# Side-chain replacements in a minibinder against thiamine phosphate synthase

The target was thiamine phosphate synthase from uncultured Oscillibacter sp.

Target sequence: MKIEGVKLRLYAVTDRAWAADEDALMDQIAAAIDGGAGIVQLREKHLDHDAFLREARRFVALCREKGVISIINDAVDIAAAVGADGVHVGQSDLAAGRAREVLGPDKLIGVSAHSVEE

Starting binder: GARIRVRLRARIPYIDIEAEGGADVSALAVPLDGRPYLLVLVEYRGRTYQYDIPLRSMNEEVEVIIEIN

Structure prediction before any mutation:
């Protein structure tokens, strides 16, 4: 089935390059939401656990205040701890099954895949 | 150009994505305004494409093919 989608909510993914510190990142997320984002994924690659937990807590609070869906990339335990609306995980059945086990039946679980240019 | 073929079995938690050509693909089944959608986000050569695909239910098996040239 080939489908032309109807955009009900813009889906934004954060990039660490958006901001040098946590306060600036939250400002950029707020700007994205004001610009129409209705779903935001927080993506961090190199942040230590405690720093990501603090950032994720602020991220979820901001999304909740604005009525926006919050998604955490990869860190299922952090998503559970901060009450995010969902996660994105890699494409293995084990990763998705683990995420469902941790988050319960009501949280959103998305899947991501990467390909290489030939 | 890249050919990105997304084959989705939108049954949570199992979403199977086949991507090629250097594209990054994320897919999330989500209820919006009481109706389920499969949201597909494709990042390719610095550009982002979003496809909102209506589903009959969160358990619907659907195959979606997206080609970007």
């Amino acid at each position: 089935m080939k489908i032309e989608g109807v955009k009900l909510r813009l889906y934004a993914v954060t990039d660490r390059a958006w901001a040098a510190d946590e306060d600036a990142l939250m400002d950029q997320i707020a700007a994205a939401i004001d610009g129409g984002a209705g779903i935001v994924q927080l993506r961090e690659k190199h942040l230590d656990h405690d720093a990501f937990l603090r950032e994720a807590r602020r991220f979820v609070a901001l999304c909740r205040e604005k009525g926006v869906i919050s998604i955490i990339n990869d860190a299922v335990d952090i998503a559970a701890a901060v009450g995010a609306d969902g996660v994105h995980v890699g494409q293995s059945d084990l990763a998705a099954g683990r995420a469902r086990e941790v988050l319960g039946p009501d949280k959103l679980i998305g899947v991501s895949a990467h390909s290489v240019e030939e | 150009g890249a050919r990105i073929r997304v084959r989705l079995r939108a049954r949570i938690p199992y979403i199977d994505i086949e991507a090629e050509g250097g594209a990054d693909v994320s897919a999330l089944a989500v209820p919006l305004d009481g109706r389920p959608y499969l949201l597909v986000l494709v990042e390719y050569r610095g550009r982002t494409y979003q496809y909102d695909i209506p589903l009959r239910s969160m358990n619907e098996e659907v195959e979606v093919i997206i080609e970007i040239n």

Every statement about binding rests on predicted structures, and nothing was measured.

## The binder's sixth and third strands

The first variant carried V64A, in the binder's sixth strand, where valine made no lasting contact with the target. Following this replacement, the binder was predicted to bind about as tightly as the template, meaning the best design so far. Alanine made no lasting contact either, which probably explains the indifference. The starting design remained the template.

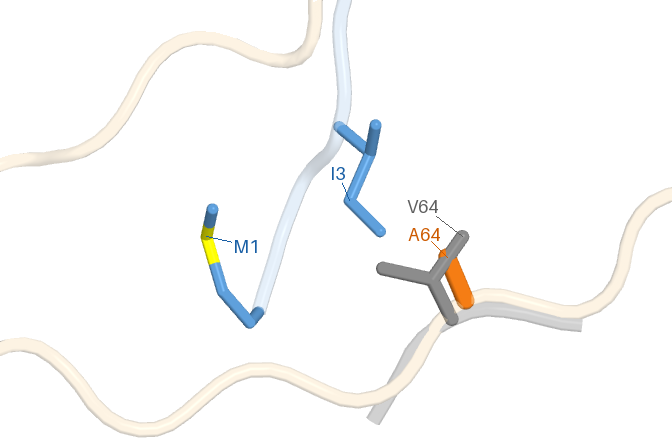
V64A near target M1 and I3, with the old side chain gray, the new one orange and target residues blue. Here and below, any dashes link polar atoms that lie close in one sampled model; the text goes by what most predictions agree on, which may be fewer bonds.

The next variant combined D16A and L28F. In the second strand, D16 grazed target Q91, while L28 in the third lay against target I71, L108 and G110. As a result of the pair, predicted affinity was lost, and neither was kept. A16 still grazed Q91. F28 kept G110 but exchanged I71 and L108 for target Y11, I39 and H88. The ring may have fitted less well than leucine, though its effect was not isolated.

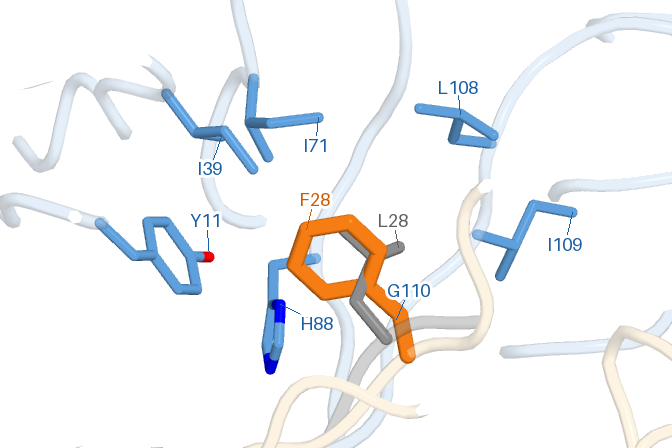
L28F among target Y11, I39, I71, H88, L108, I109 and G110.

V30E came with E63L. Third-strand V30 rested on target L108, and sixth-strand E63 had no persistent target contact. What this variant did to predicted binding was reduce it, so the template stood. No reliable pose emerged. A carboxylate beside the nonpolar L108 is a plausible cause, but E63L may have contributed.

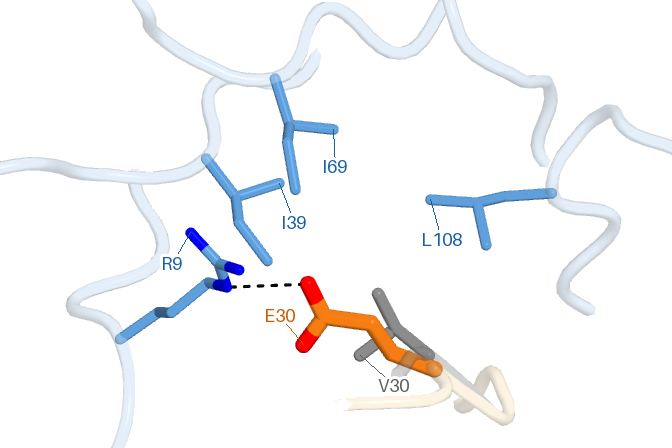
V30E with target R9, I39, I69 and L108.

A27E was paired with L41D. The backbone of A27 hydrogen-bonded to that of target V111, and L41, in the fourth strand, brushed target Y11 and V13. In silico, affinity declined steeply, and the variant was discarded. It could not be placed on the target with confidence. Both replacements put charge where nonpolar side chains had been, and burying either could have disturbed the fold or the strand pairing.

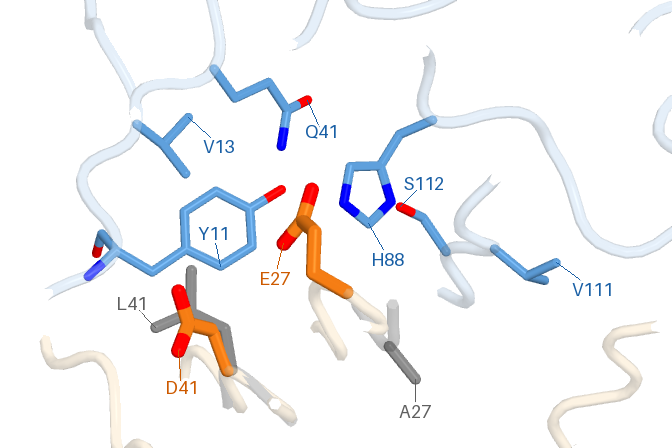
A27E and L41D laid onto the template's pose, with target Y11, V13, Q41, H88, V111 and S112.

## The contacts around target V111, Y11 and R9

I17L was tried with E63G. Second-strand I17 made a backbone hydrogen bond to target Q91 and nestled against target V111, S112 and A113, whereas E63 had no regular partner. Following these replacements, the binder was expected to hold the target about as tightly as the template, which stayed. L17 reproduced the isoleucine's contacts, suggesting that either aliphatic shape would serve. G63 remained uninvolved, and binder D33 gained a salt bridge to target R9 without evident benefit.

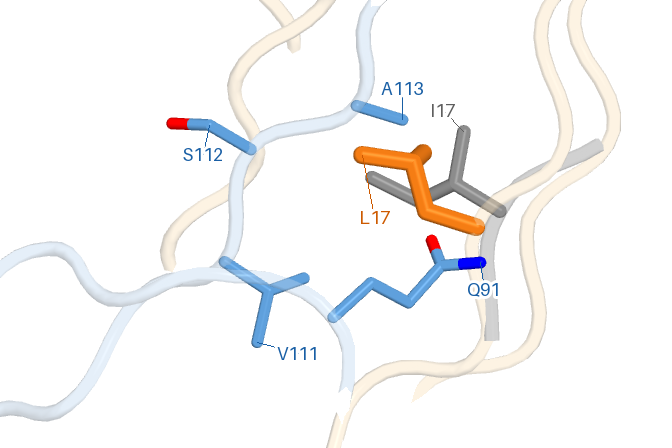
I17L beside target Q91, V111, S112 and A113.

L41I altered only the leucine that skimmed target Y11 and V13. As a result, predicted affinity was neither gained nor lost, and the replacement was not retained. I41 sat more firmly on Y11, and the bridge from binder D33 to target R9 appeared again. A similarly sized nonpolar residue seemed to be tolerated here.

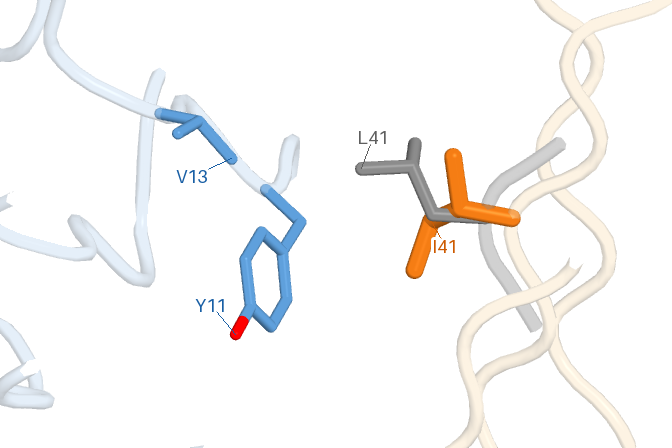
L41I next to target Y11 and V13.

L32I came with E61D. L32, in the third strand, leaned on target R9, and the loop residue E61 had no consistent target contact. What the variant did to modelled binding was improve it, and it became the template. I32 kept R9 and also reached target L8, while D61 stayed out of the interface. Isoleucine's earlier branching may have suited this nonpolar contact, although neither replacement was tested alone.

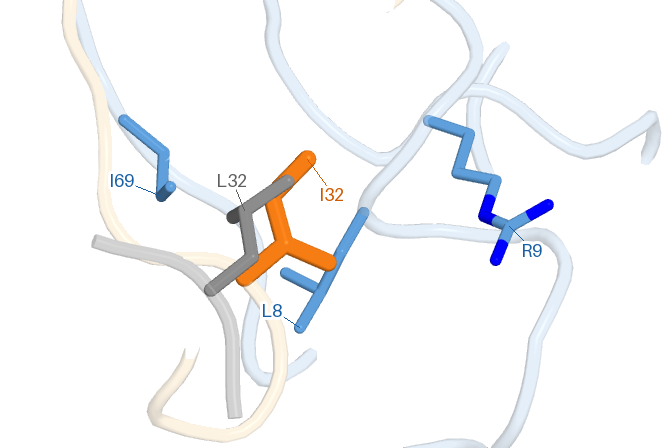
L32I with target L8, R9 and I69.

## The second and fifth strands

Y14H was combined with A19G. In the current template, second-strand Y14 only grazed target R100 and I109, and A19, in a loop, brushed target S115. In silico, affinity improved over the template, and both replacements were carried forward. H14 settled against target Q91, while G19 had no lasting contact.

The neighbours rearranged too. Binder I12 gained target A96 and I109, and binder P13 met target V111, while binder I17 gave up target Q91, V111 and S112. The smaller ring, the more flexible loop or both may have let the strand find a better seat.

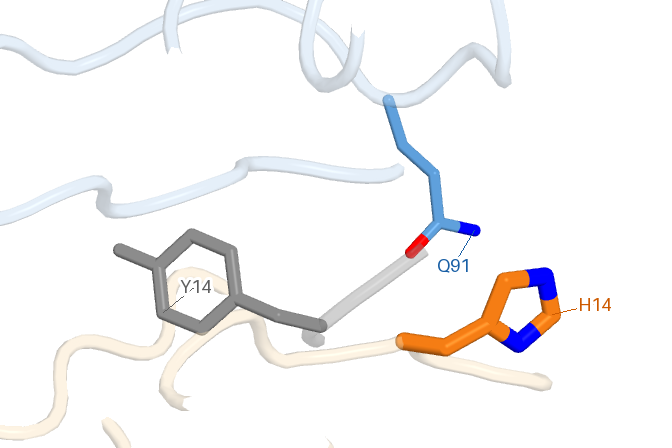
Y14H beside target Q91, with the old binder laid onto the new pose.

I15E replaced a second-strand residue that now made a backbone hydrogen bond to target Q91 and covered target V111, S112 and A113. Following this replacement, the binder was predicted to bind far less tightly, and isoleucine was kept. The variant had no dependable pose. This single replacement suggested that the patch needed nonpolar cover, since glutamate would have to shed water to lie there.

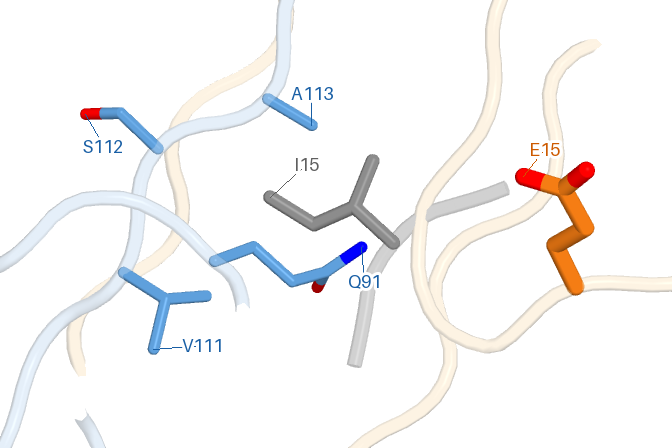
I15E laid onto the template's pose, with target Q91, V111, S112 and A113.

Q50R changed a fifth-strand residue that by then made only glancing contact with target L8 and R9. As a result, computed affinity was neither gained nor lost, leaving the template in place. Arginine touched the same residues just as lightly. Elsewhere, binder A10 formed a backbone hydrogen bond to target R100, and binder I12 moved from target A96 to R100, apparently an even trade.

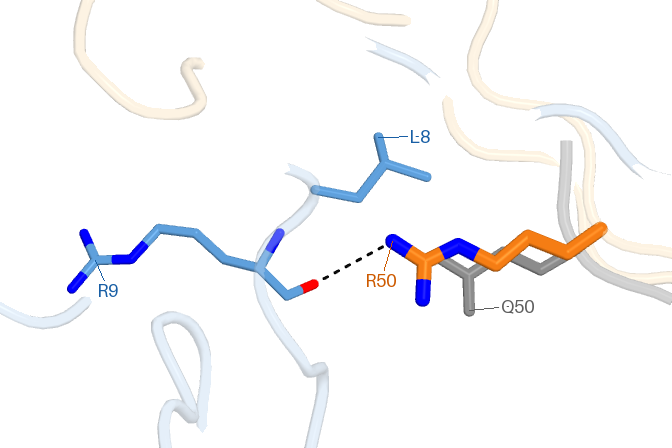
Q50R near target L8 and R9.

## The backbone pairing along target V111 and A113

A27V and L28P were introduced together. A27 paired its backbone with target V111, and L28 now lay on target Y11, L108 and G110. What this variant did to predicted binding was reduce it sharply, and it was dropped. No convincing complex was found. Proline lacks an amide hydrogen and may have distorted the strand, while valine may have crowded the pairing; the two effects could not be separated.

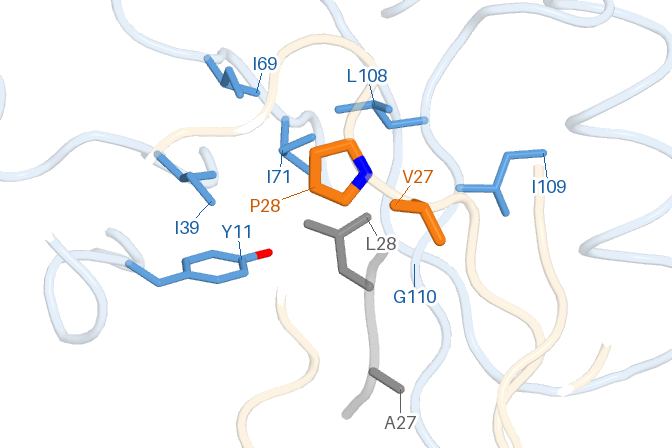
L28P and A27V laid onto the template's pose, with target Y11, I39, I69, I71, L108, I109 and G110.

I15P and A27P replaced the residue bonded to target Q91 and covering V111 to A113, and the one paired with target V111. In silico, affinity fell far below that of the template, which was retained. The binder's placement was uncertain. Both positions had made backbone hydrogen bonds that proline could disrupt, and position 15 also lost its larger nonpolar side chain.

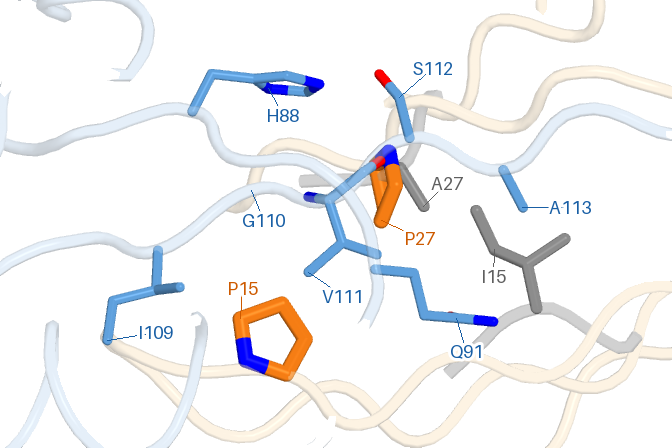
I15P and A27P laid onto the template's pose, with target H88, Q91, I109, G110, V111, S112 and A113.

A29P changed a third-strand alanine that lightly touched target L108. Following this replacement, the binder was predicted to bind more tightly, and the variant became the template. P29 grazed target L108 and I109. Binder R11 gained contact with target D106, including a hydrogen bond to its backbone, while binder D52 left target L8. Position 29 had no backbone bond to the target to lose, so proline may have stiffened a useful conformation at little cost.

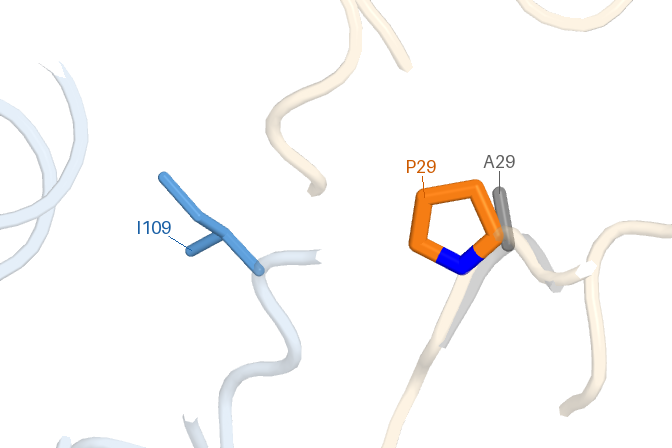
A29P beside target I109.

A10I came with V25I. The loop residue A10 skimmed target R100, and third-strand V25 paired its backbone with target A113. As a result of these replacements, much predicted affinity was lost, and neither was adopted. I25 kept the pairing and I10 had no lasting contact, but the pose shifted.

Binder R11 lost its hydrogen bonds to the backbone of target P105 and D106, and moved away from the like charge of target R100. Binder I17 regained target Q91 and V111, and binder G22 bonded to target S115. Added bulk at either position may have pushed the binder toward its earlier, less favored arrangement.

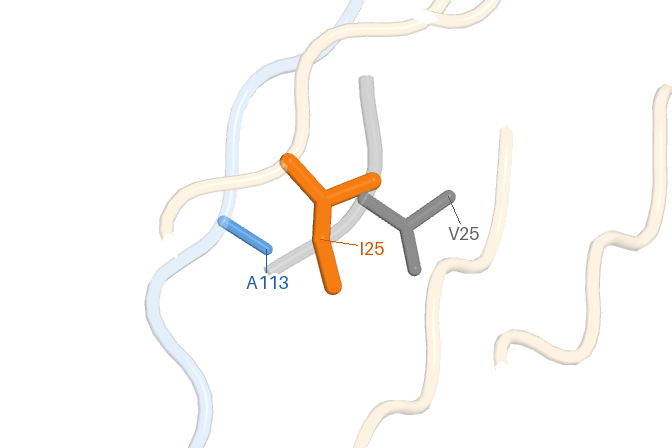
V25I next to target A113.

## The periphery and the loop near target S115

E67Q removed a charge from a sixth-strand residue with no sustained target contact. What it did to predicted binding was essentially nothing, so the template was unchanged. Glutamine found no steady partner either, suggesting that this charge mattered little.

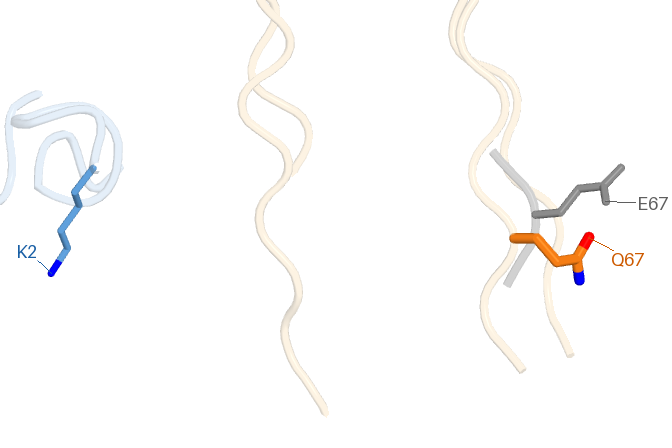
E67Q near target K2.

I17L was tried again, with A23L. I17 now rested on target A113, H114 and S115, and third-strand A23 hydrogen-bonded through its backbone to S115. In silico, affinity was on par with the template, and the pair was not kept. Both leucines preserved those contacts, and binder I32 picked up target L8 again. Position 23 probably tolerated the larger side chain because it bound through its backbone.

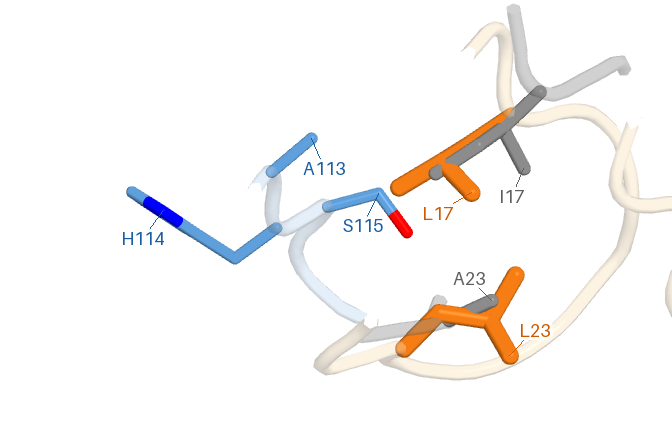
I17L and A23L with target A113, H114 and S115.

## What the target wants from a binder

The best design carried L32I, E61D, Y14H, A19G and A29P. Its modelled interface was confident, and it was predicted to bind far better than the starting binder.

Final binder: GARIRVRLRARIPHIDIEGEGGADVSALPVPIDGRPYLLVLVEYRGRTYQYDIPLRSMNEDVEVIIEIN

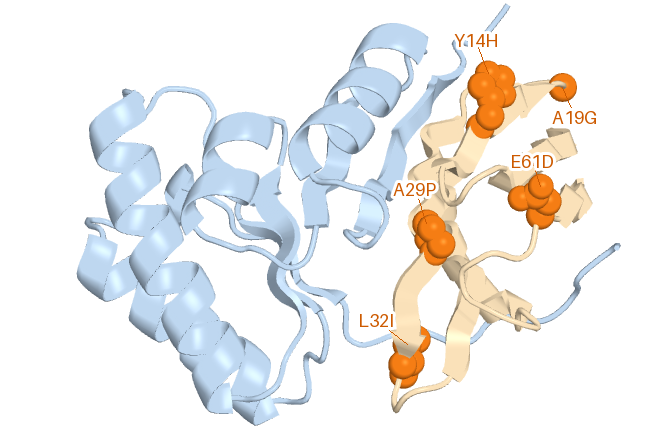
The final complex, with the target pale blue, the binder pale orange and the side chains that differ from the start as orange spheres.

The predictions favored a binder strand paired along the target's own, with the backbones of binder A23, V25 and A27 bonded to target S115, A113 and V111, and binder S26 hydrogen-bonded to target S112. Around it they favored aliphatic side chains: isoleucine at binder position 15 over target V111 to A113, isoleucine or leucine at 17, and binder I12, L28, V30 and I32 against target A96, G110, L108 and R9, respectively. Binder H14 against target Q91 and binder R11 bridging to target D106 completed the best arrangement.

The predictions argued against glutamate at binder position 15 and, less certainly because the replacements came in pairs, against acidic residues at 27, 30 and 41, a ring at 28, and extra bulk at 10 or 25. Proline was favored at 29, just beyond the pairing, but appeared only in much weaker predicted binders at 15, 27 and 28. The replacements tried alone at 50, 64 and 67 made little predicted difference.